# Substitutions in an antibody Fv against a photolyase/cryptochrome domain protein

The target is a photolyase/cryptochrome alpha/beta domain-containing protein from Cyanophyceae.

Target sequence (residues written without a prefix): MPSLIWFNEDSLNPEHQMVKDYADAPKVYVFDAPYLQAQNIAKHRIQFIYEALLEIPSIQIYKGETVAVLLQLIKDLAISEVVTTETPNHMIKGWQNELQKSIDLVTYPEIFPVTDHSSPRRFSRYWRKHERSWLTV

Starting Fv (heavy chain H: and light chain L:, each numbered sequentially): VH: QVQLVQSGAEVKKPGSSVKVSCKASGYTKNLPISHWVRQAPGQGLEWMGVIIILLGTADYNQRFKGRVTITADESTSTAYMELSSLRSEDTAVYYCARTPMQQRAMSYWGQGTLVTVSS VL: DIVMTQTPLSLSVTPGQPASISCRSSRSSLTFTGDSLLHWYLQKPGQSPQLLIYKVSNRHIGVPDRFSGSGSGTDFTLKISRVEAEDVGVYYCSQVDSGRATFGQGTKLEIK

The two are predicted to dock like this:
């Protein structure tokens, strides 16, 4: 059963449980210009997202209208299931609802489990670095 | 294989601008990031800036104080660097480089473009 | 911004002998997954720079196994186990932090 992992900006962890559970699935993120514009996302936030995506092995990064891009990929790769995460973002939820009309959608919790003692220290340093970068706009 | 071909050498007067191009050929889908690096005669490498080609988002070395502009045309896989208000100390070889997603390093380099700034 | 400091700035080595180049970063920098984006480049006379080592210790394709990289935090080392004539050039370390690259001053390696 061919699956596709679809990341949103709330789920940019390369070690997310969905990546482990679907290890052979293509991993995809879509930069959606209308969404970025509507959310008034600053250029430094876009850079942060991009840097996080580069940490995901074999990530495929697209630009376009999210549902249209995903439907084309589903067709081109003969995908039968899309795997993604829950999100509080109404626009992303809308895309999830629209996709569900055409394909099975498996949704993981948005909450990111922390089970590695070394990860909290490394994660904290990572956030401080990125926070300073954002403040120097 | 991937090749980066830069525009030719230029001779410029102080106060003018130069725009150097860098076209990538071959399979470039996994080369999302373009850097610009210069080297003055007898000197080391100096990072000028970077662009995410797909997004057009650029960041710059503060030493250039807004004199450098990096752009890209994703459809032709070409990056551009423009340096304005040229000074004699801007005489250098200008390199473009591309960074594969997995290595995160400048794995592919252009041949370099000599820009000479003289009266 | 990060400052990268290389030592020595010049190195003269008898063929067949080892060489070691040190690179110190003014600030530790790790990616979200804990990788250090510390890279080594060689610029041979009259050529563009070429990648030798990426992410501290990974040899780029075609780089002989006599080259090795190591280090962590702010201190990094490039070693050449047995220097050959073709190794002549200027060696640069570089660190990428939030997409921004910084180069060391360079270390010129000569055969003597």
């Amino acid at each position: 059963m061919p699956s596709l992992i679809w990341f949103n900006e709330d789920s940019l962890n390369p070690e997310h449980q969905m990546v482990k559970d679907y290890a052979d699935a293509p991993k995809v993120y879509v930069f959606d210009a209308p969404y970025l514009q509507a959310q008034n996302i600053a250029k430094h936030r876009i850079q942060f997202i991009y840097e996080a995506l580069l940490e995901i092995p074999s990530i495929q990064i697209y630009k376009g209208e999210t549902v249209a891009v995903l439907l084309q990929l589903i067709k081109d790769l003969a995908i039968s299931e899309v795997v993604t995460t829950e999100t509080p973002n109404h626009m992303i939820k809308g895309w999830q609802n629209e996709l569900q009309k055409s394909i099975d959608l498996v949704t993981y919790p948005e909450i990111f489990p922390v089970t590695d003692h070394s990860s909290p220290r490394r994660f904290s340093r990572y956030w401080r670095k990125h926070e300073r970068s954002w403040l120097t706009v | 294989q991937v090749q980066l071909v830069q525009s030719g050498a230029e001779v410029k007067k102080p106060g003018s601008s130069v725009k150097v191009s860098c076209k990538a050929s071959g399979y470039t889908k996994n080369l999302p990031i373009s850097h610009w690096v210069r080297q003055a005669p007898g000197q080391g490498l100096e990072w000028m800036g970077v662009i995410i080609i797909l997004l057009g988002t650029a960041d710059y070395n503060q030493r250039f104080k807004g004199r450098v502009t990096i752009t890209a045309d994703e459809s032709t896989s070409t990056a551009y660097m423009e340096l304005s208000s040229l000074r004699s100390e801007d005489t250098a070889v200008y390199y473009c480089a591309r960074t594969p997603m997995q290595q995160r390093a400048m794995s592919y380099w252009g041949q370099g473009t000599l820009v000479t700034v003289s009266s | 911004d990060i400052v990268m400091t290389q030592t020595p700035l010049s190195l003269s080595v008898t063929p067949g002998q080892p060489a070691s180049i040190s690179c110190r970063s003014s600030r530790s920098s790790l990616t979200f997954t804990g990788d250090s984006l510390l890279h080594w480049y060689l610029q041979k006379p009259g050529q563009s720079p070429q990648l030798l080592i990426y992410k501290v210790s990974n040899r780029h394709i075609g780089v002989p196994d006599r080259f090795s990289g190591s280090g962590s935090g702010t201190d990094f080392t490039l070693k050449i186990s047995r220097v050959e004539a073709e190794d002549v050039g200027v060696y640069y370390c570089s660190q990428v932090d939030s997409g921004r690259a910084t180069f060391g001053q360079g270390t010129k390696l000569e055969i003597k």

All structures and changes in binding described here are computed predictions, with no laboratory measurement behind them.

## 1. H:L54K

In CDR-H2, H:L54 rests against I61, Y62 and K63 and makes a backbone hydrogen bond to K63. With lysine here, the candidate scores far below the starting design, which remains the incumbent. No reliable binding arrangement emerges. Lysine probably suits the site poorly because it trades a nonpolar contact for a positive charge beside K63.

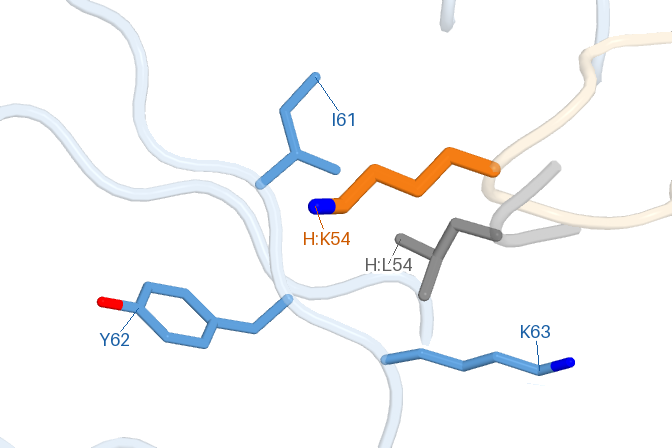
H:L54K beside I61, Y62 and K63, with the old side chain in gray, the new one in orange and target residues in blue. Each close-up shows one of several predicted models, with close polar atoms joined by dashes; the discussion ignores those that don't recur across predictions.

## 2. H:I52P/L:T31Y

H:I52 lies against Y50, while L:T31 in CDR-L1 touches E55 and hydrogen-bonds to it. The predicted effect of the pair is strongly negative, and the Fv can no longer be placed with confidence. Proline may distort CDR-H2, or tyrosine may be too large for the space beside E55; the two effects cannot be separated.

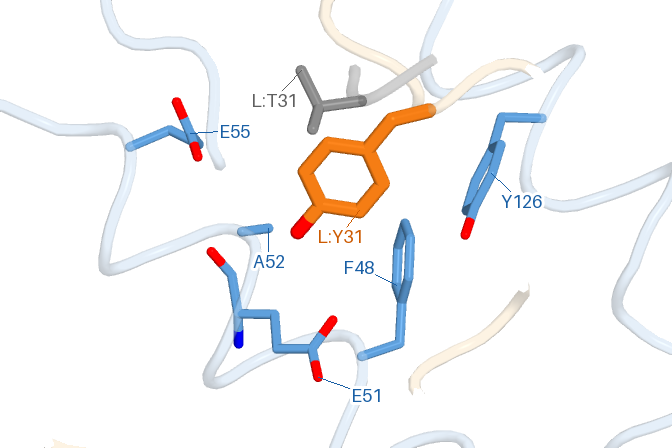
L:T31Y with target residues F48, E51, A52, E55 and Y126.

## 3. L:T31R/L:F32V

This candidate changes L:T31, a partner of E55, together with L:F32, whose ring contacts P14, E55, F123 and Y126. It ranks far worse than the incumbent, and its position on the target is uncertain. Arginine could in principle pair with E55, but charge attraction needs suitable geometry. Its length, the loss of the ring, or both may be responsible.

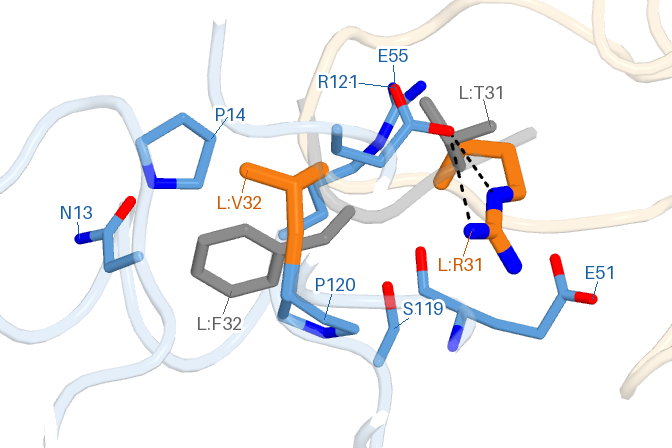
L:T31R/L:F32V with nearby target residues including P14, E51 and E55.

## 4. H:L55H/L:L30M

H:L55 sits against the aromatic rings of F31 and Y50, whereas L:L30 only grazes Y126 and K129. The candidate is expected to be a much weaker binder and yields no dependable complex. Placing a more polar histidine at a hydrophobic contact is a plausible cause, although the methionine cannot be excluded.

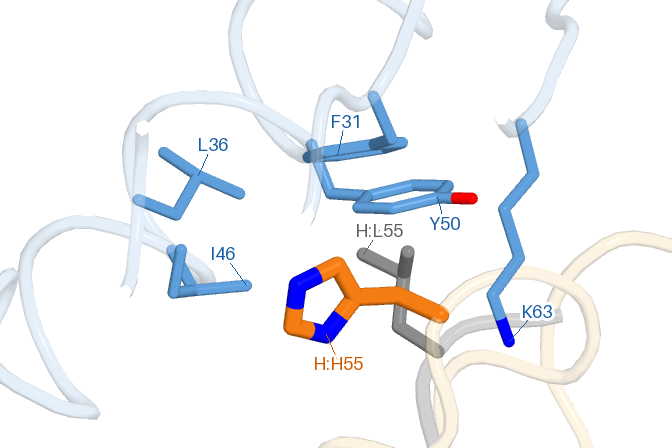
H:L55H among F31, L36, I46, Y50 and K63.

## 5. H:P32A/H:L54A

Alanine replaces both H:P32, which contacts Y50 from CDR-H1, and H:L54, which covers the strand from I61 to K63. The result scores far below the incumbent, with no trustworthy placement. Shortening the leucine removes nonpolar surface and replacing the proline may loosen its loop, so either could explain the loss.

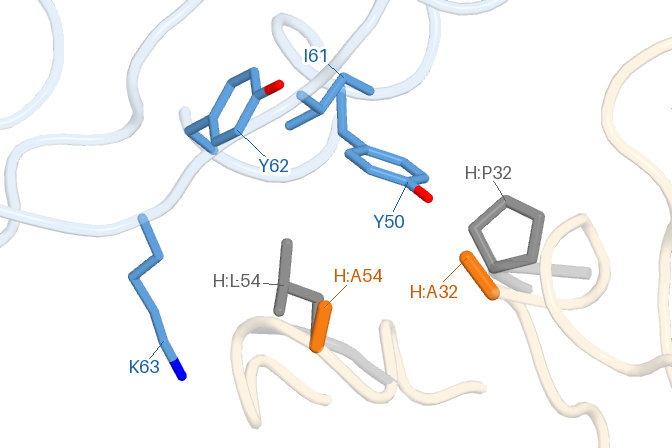
H:P32A/H:L54A with Y50, I61, Y62 and K63.

## 6. L:T31S

Serine keeps the hydroxyl of L:T31, which hydrogen-bonds to E55, but lacks its methyl group. The candidate ranks about level with the incumbent and is not adopted. L:S31 only brushes E55 and Y126, and H:M101 loses its contact with I59. In this background, those particular contacts of L:T31 and H:M101 appear dispensable.

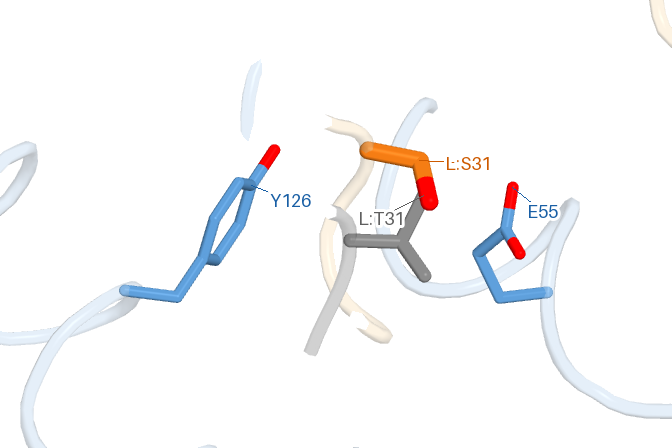
L:T31S near E55 and Y126.

## 7. L:F32M/L:G34S

L:F32 contacts P14, E55, F123 and Y126, and L:G34 just reaches R122. Changing both has an essentially neutral predicted effect, so the starting design stays. L:M32 settles against A52, F123 and Y126, while L:S34 makes only glancing contact with R122 and R125. An aromatic ring seems unnecessary at light-chain position 32, perhaps because methionine supplies comparable nonpolar surface.

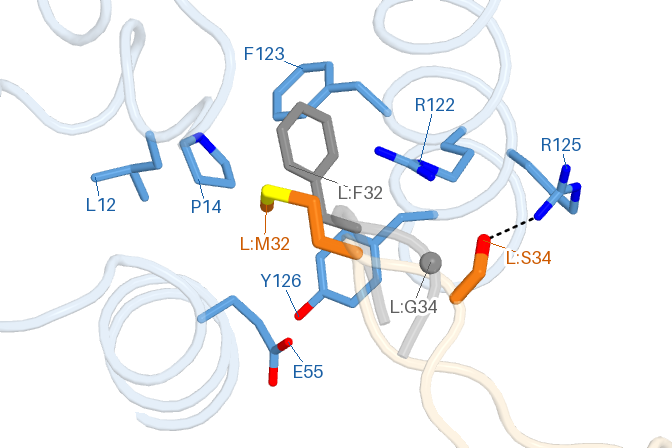
L:F32M/L:G34S with target residues including P14, E55, R122, F123, R125 and Y126.

## 8. L:F32P/L:D35N

Here the ring of L:F32, with its contacts to P14, E55, F123 and Y126, is exchanged for proline, and L:D35, whose negative charge lies close to that of E55, becomes asparagine. This candidate scores above the starting design and becomes the incumbent.

L:P32 lies against F48 and A52, L:N35 hydrogen-bonds to E55, and L:T33 adds a backbone hydrogen bond to the same glutamate. Meanwhile, H:P32 eases away from Y50, and H:M101 from I59 and I61. Turning a charge repulsion into a hydrogen bond is an appealing explanation, but proline may also hold the loop in a useful shape. Neither substitution is tested alone, so the credit belongs to the pair.

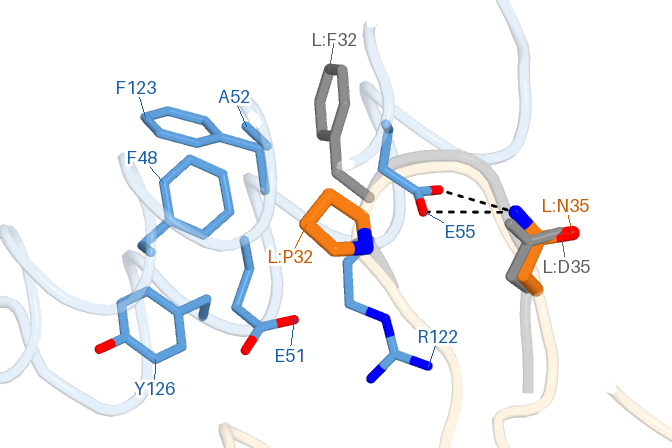
L:F32P/L:D35N with target residues including F48, A52, E55 and F123.

## 9. L:T31G

In the new incumbent, L:T31 still touches and hydrogen-bonds to E55. Removing its side chain gives a candidate that ranks worse. Glycine makes no lasting contact and the Fv shifts: L:T33 loses its hydrogen bonds to E55, and H:L54 leaves Y62. A new salt bridge from L:K55 to E55 and a hydrogen bond from H:Q102 to the backbone of target L54 do not compensate. Since serine is tolerated in candidate 6, a small side chain may help organize this loop in a way that flexible glycine cannot.

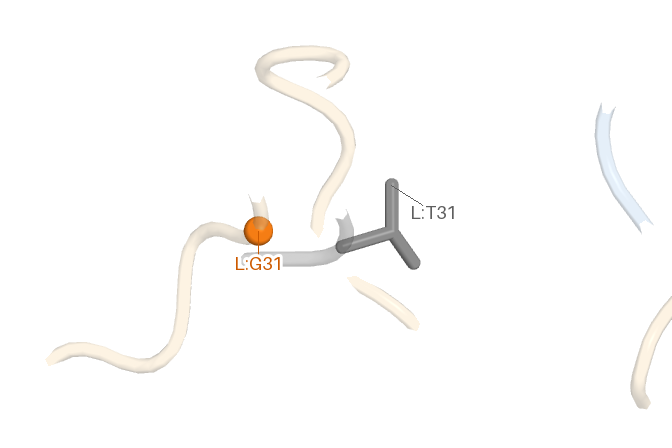
L:T31G with the old binder laid onto the new pose and no target residue close enough to draw.

## 10. H:L55M

H:L55, now resting on F31, is replaced by the longer, unbranched methionine. The predicted effect is negative. Yet H:M55 touches both F31 and I46, and contacts appear between H:P32 and Y50, H:T57 and I46, and L:P32 and F123. These gains do not explain the result; leucine may simply fit better or lose less freedom on binding.

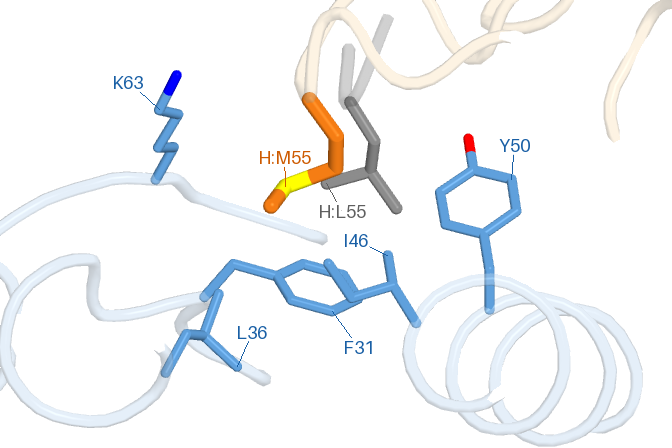
H:L55M beside F31, L36, I46, Y50 and K63.

## 11. H:L54Y/L:S29R

H:L54 contacts I61, Y62 and K63, while L:S29 has no consistent partner on the target. With both replaced, the candidate ranks far worse and gives no convincing binding arrangement. Tyrosine may crowd the strand, though arginine could contribute. Lysine, alanine and tyrosine in place of H:L54 all accompany large losses, but only lysine is tested alone.

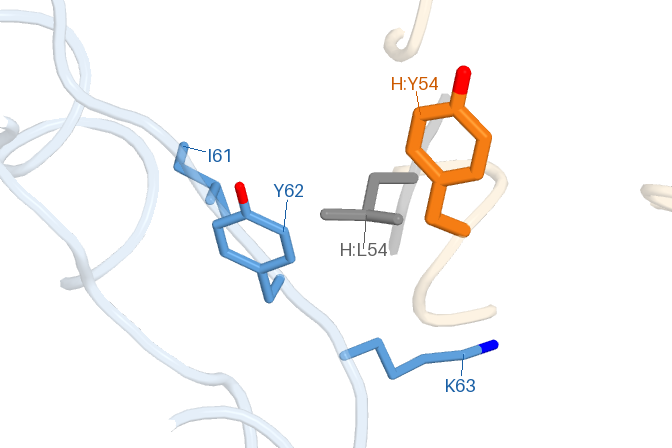
H:L54Y next to I61, Y62 and K63.

## 12. L:T31S

Serine again replaces the threonine that contacts E55, this time alongside L:P32 and L:N35. The candidate scores about the same as the incumbent, which keeps its threonine. L:S31 retains the hydrogen bond to E55, while H:P32 regains Y50 and H:M101 regains I59 and I61. The methyl group appears to matter little in either background.

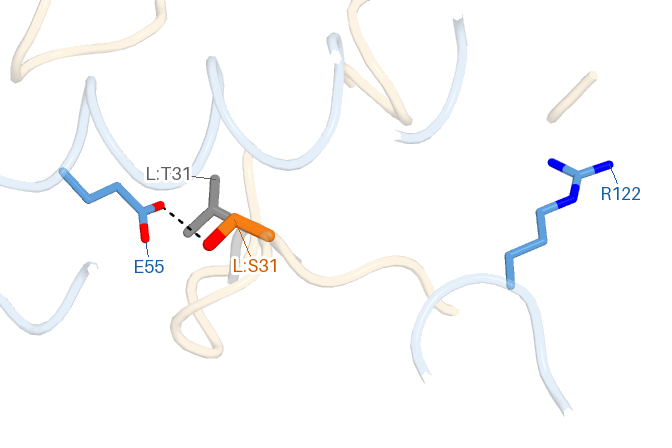
L:T31S near E55 and R122.

## 13. H:T57L

H:T57, in CDR-H2, makes no persistent contact with the target. The leucine variant is expected to be a stronger binder and takes over as the incumbent. H:L57 reaches K43, I46 and Q47 on a target helix. The longer, nonpolar side chain probably buries I46 and the aliphatic parts of its neighbors, extending the interface while preserving existing contacts.

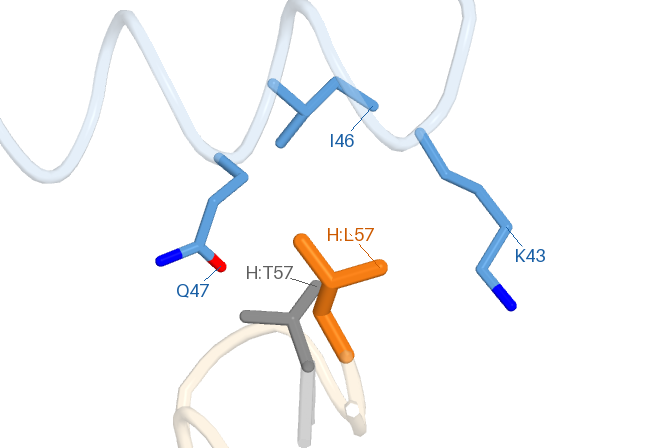
H:T57L with K43, I46 and Q47.

## 14. H:I52L

H:I52, which lies against Y50, is exchanged for its isomer leucine. This candidate scores below the incumbent. H:L52 still touches Y50, and H:M101 picks up I59, so the contacts offer no clear cause. Isoleucine branches closer to the backbone and may better support the local shape of CDR-H2, which would also be consistent with the proline-containing candidate 2.

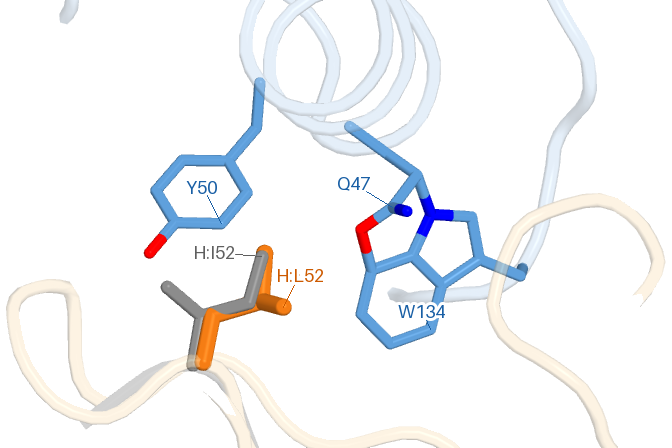
H:I52L with Q47, Y50 and W134.

## 15. H:P32K

In the incumbent, H:P32 only skims Y50. Substituting lysine has a negative predicted effect. The new residue makes equally faint contact with Y50, leaving the change unexplained by contacts. Proline may matter for restraining CDR-H1, or the added charge may be unfavorable here.

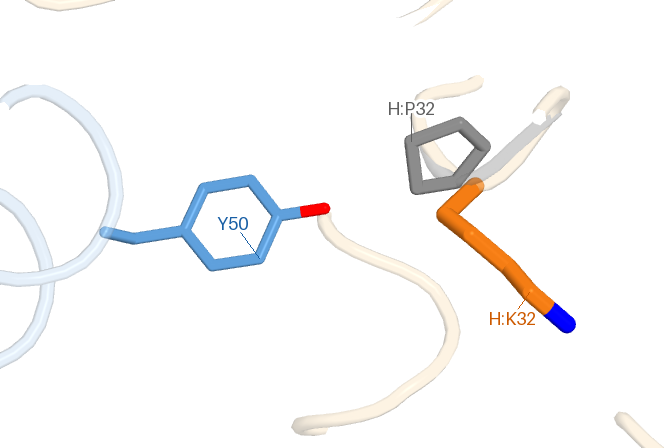
H:P32K beside Y50.

## 16. L:G99F

L:G99, in CDR-L3, makes only marginal contact with Q47 and E51. With phenylalanine here, the candidate ranks better and becomes the incumbent. The ring lies across Q47, Y50, E51 and L54 on the target's helical face. It probably fills space that glycine leaves empty, gaining enough to outweigh the loss of the salt bridge between H:R104 and E55.

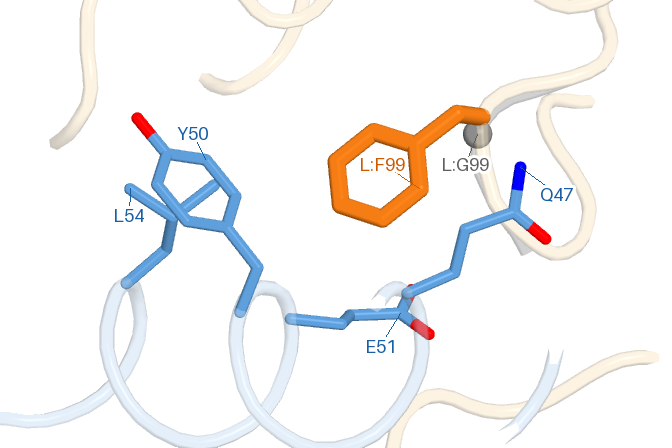
L:G99F with target residues Q47, Y50, E51 and L54.

## The final design and what the target favors

The best design overall is candidate 16, which carries H:T57L/L:F32P/L:D35N/L:G99F. It ranks far better than the starting design, and its interface is predicted with confidence.

Final sequence: VH: QVQLVQSGAEVKKPGSSVKVSCKASGYTKNLPISHWVRQAPGQGLEWMGVIIILLGLADYNQRFKGRVTITADESTSTAYMELSSLRSEDTAVYYCARTPMQQRAMSYWGQGTLVTVSS VL: DIVMTQTPLSLSVTPGQPASISCRSSRSSLTPTGNSLLHWYLQKPGQSPQLLIYKVSNRHIGVPDRFSGSGSGTDFTLKISRVEAEDVGVYYCSQVDSFRATFGQGTKLEIK

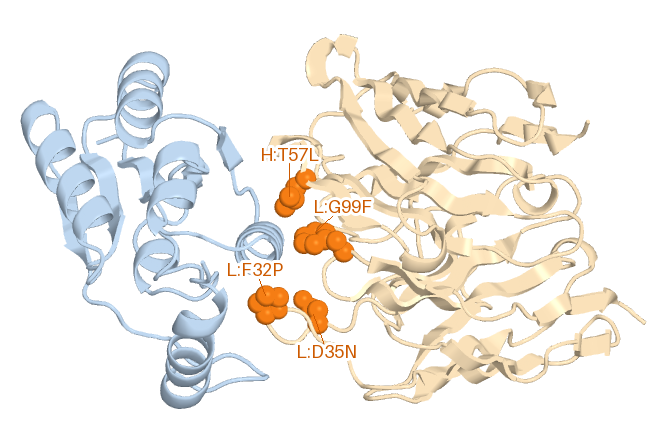
The final complex, with the target in pale blue, the binder in pale orange and side chains that differ from the start as orange spheres.

The predictions favor branched, nonpolar side chains in CDR-H2: H:I52 on Y50, H:L54 on the strand from I61 to K63, H:L55 on F31 and Y50, and H:L57 on K43 and I46. They also favor a large aromatic residue, L:F99, over glycine against the helix, where H:M101 and H:R104 join it in covering target L54.

Polar partners surround this modelled core. K43 takes a salt bridge from H:D59 and a backbone hydrogen bond from H:A58, and E51 pairs with H:R104, although these binder positions are not varied. E55 is met by neutral hydrogen-bond donors at L:T31, L:T33 and L:N35, with serine an equal alternative to L:T31. Among them, the compact L:P32 rests on F48, E51 and A52.

The predictions argue against lysine in place of H:L54 or H:P32, glycine in place of L:T31, and even the conservative H:I52L and H:L55M. Paired substitutions suggest, less firmly, avoiding bulky replacements for L:T31 and an acidic side chain beside E55. Overall, they favor keeping the hydrophobic residues of CDR-H2 and adding nonpolar surface where a small residue falls short of the target helix.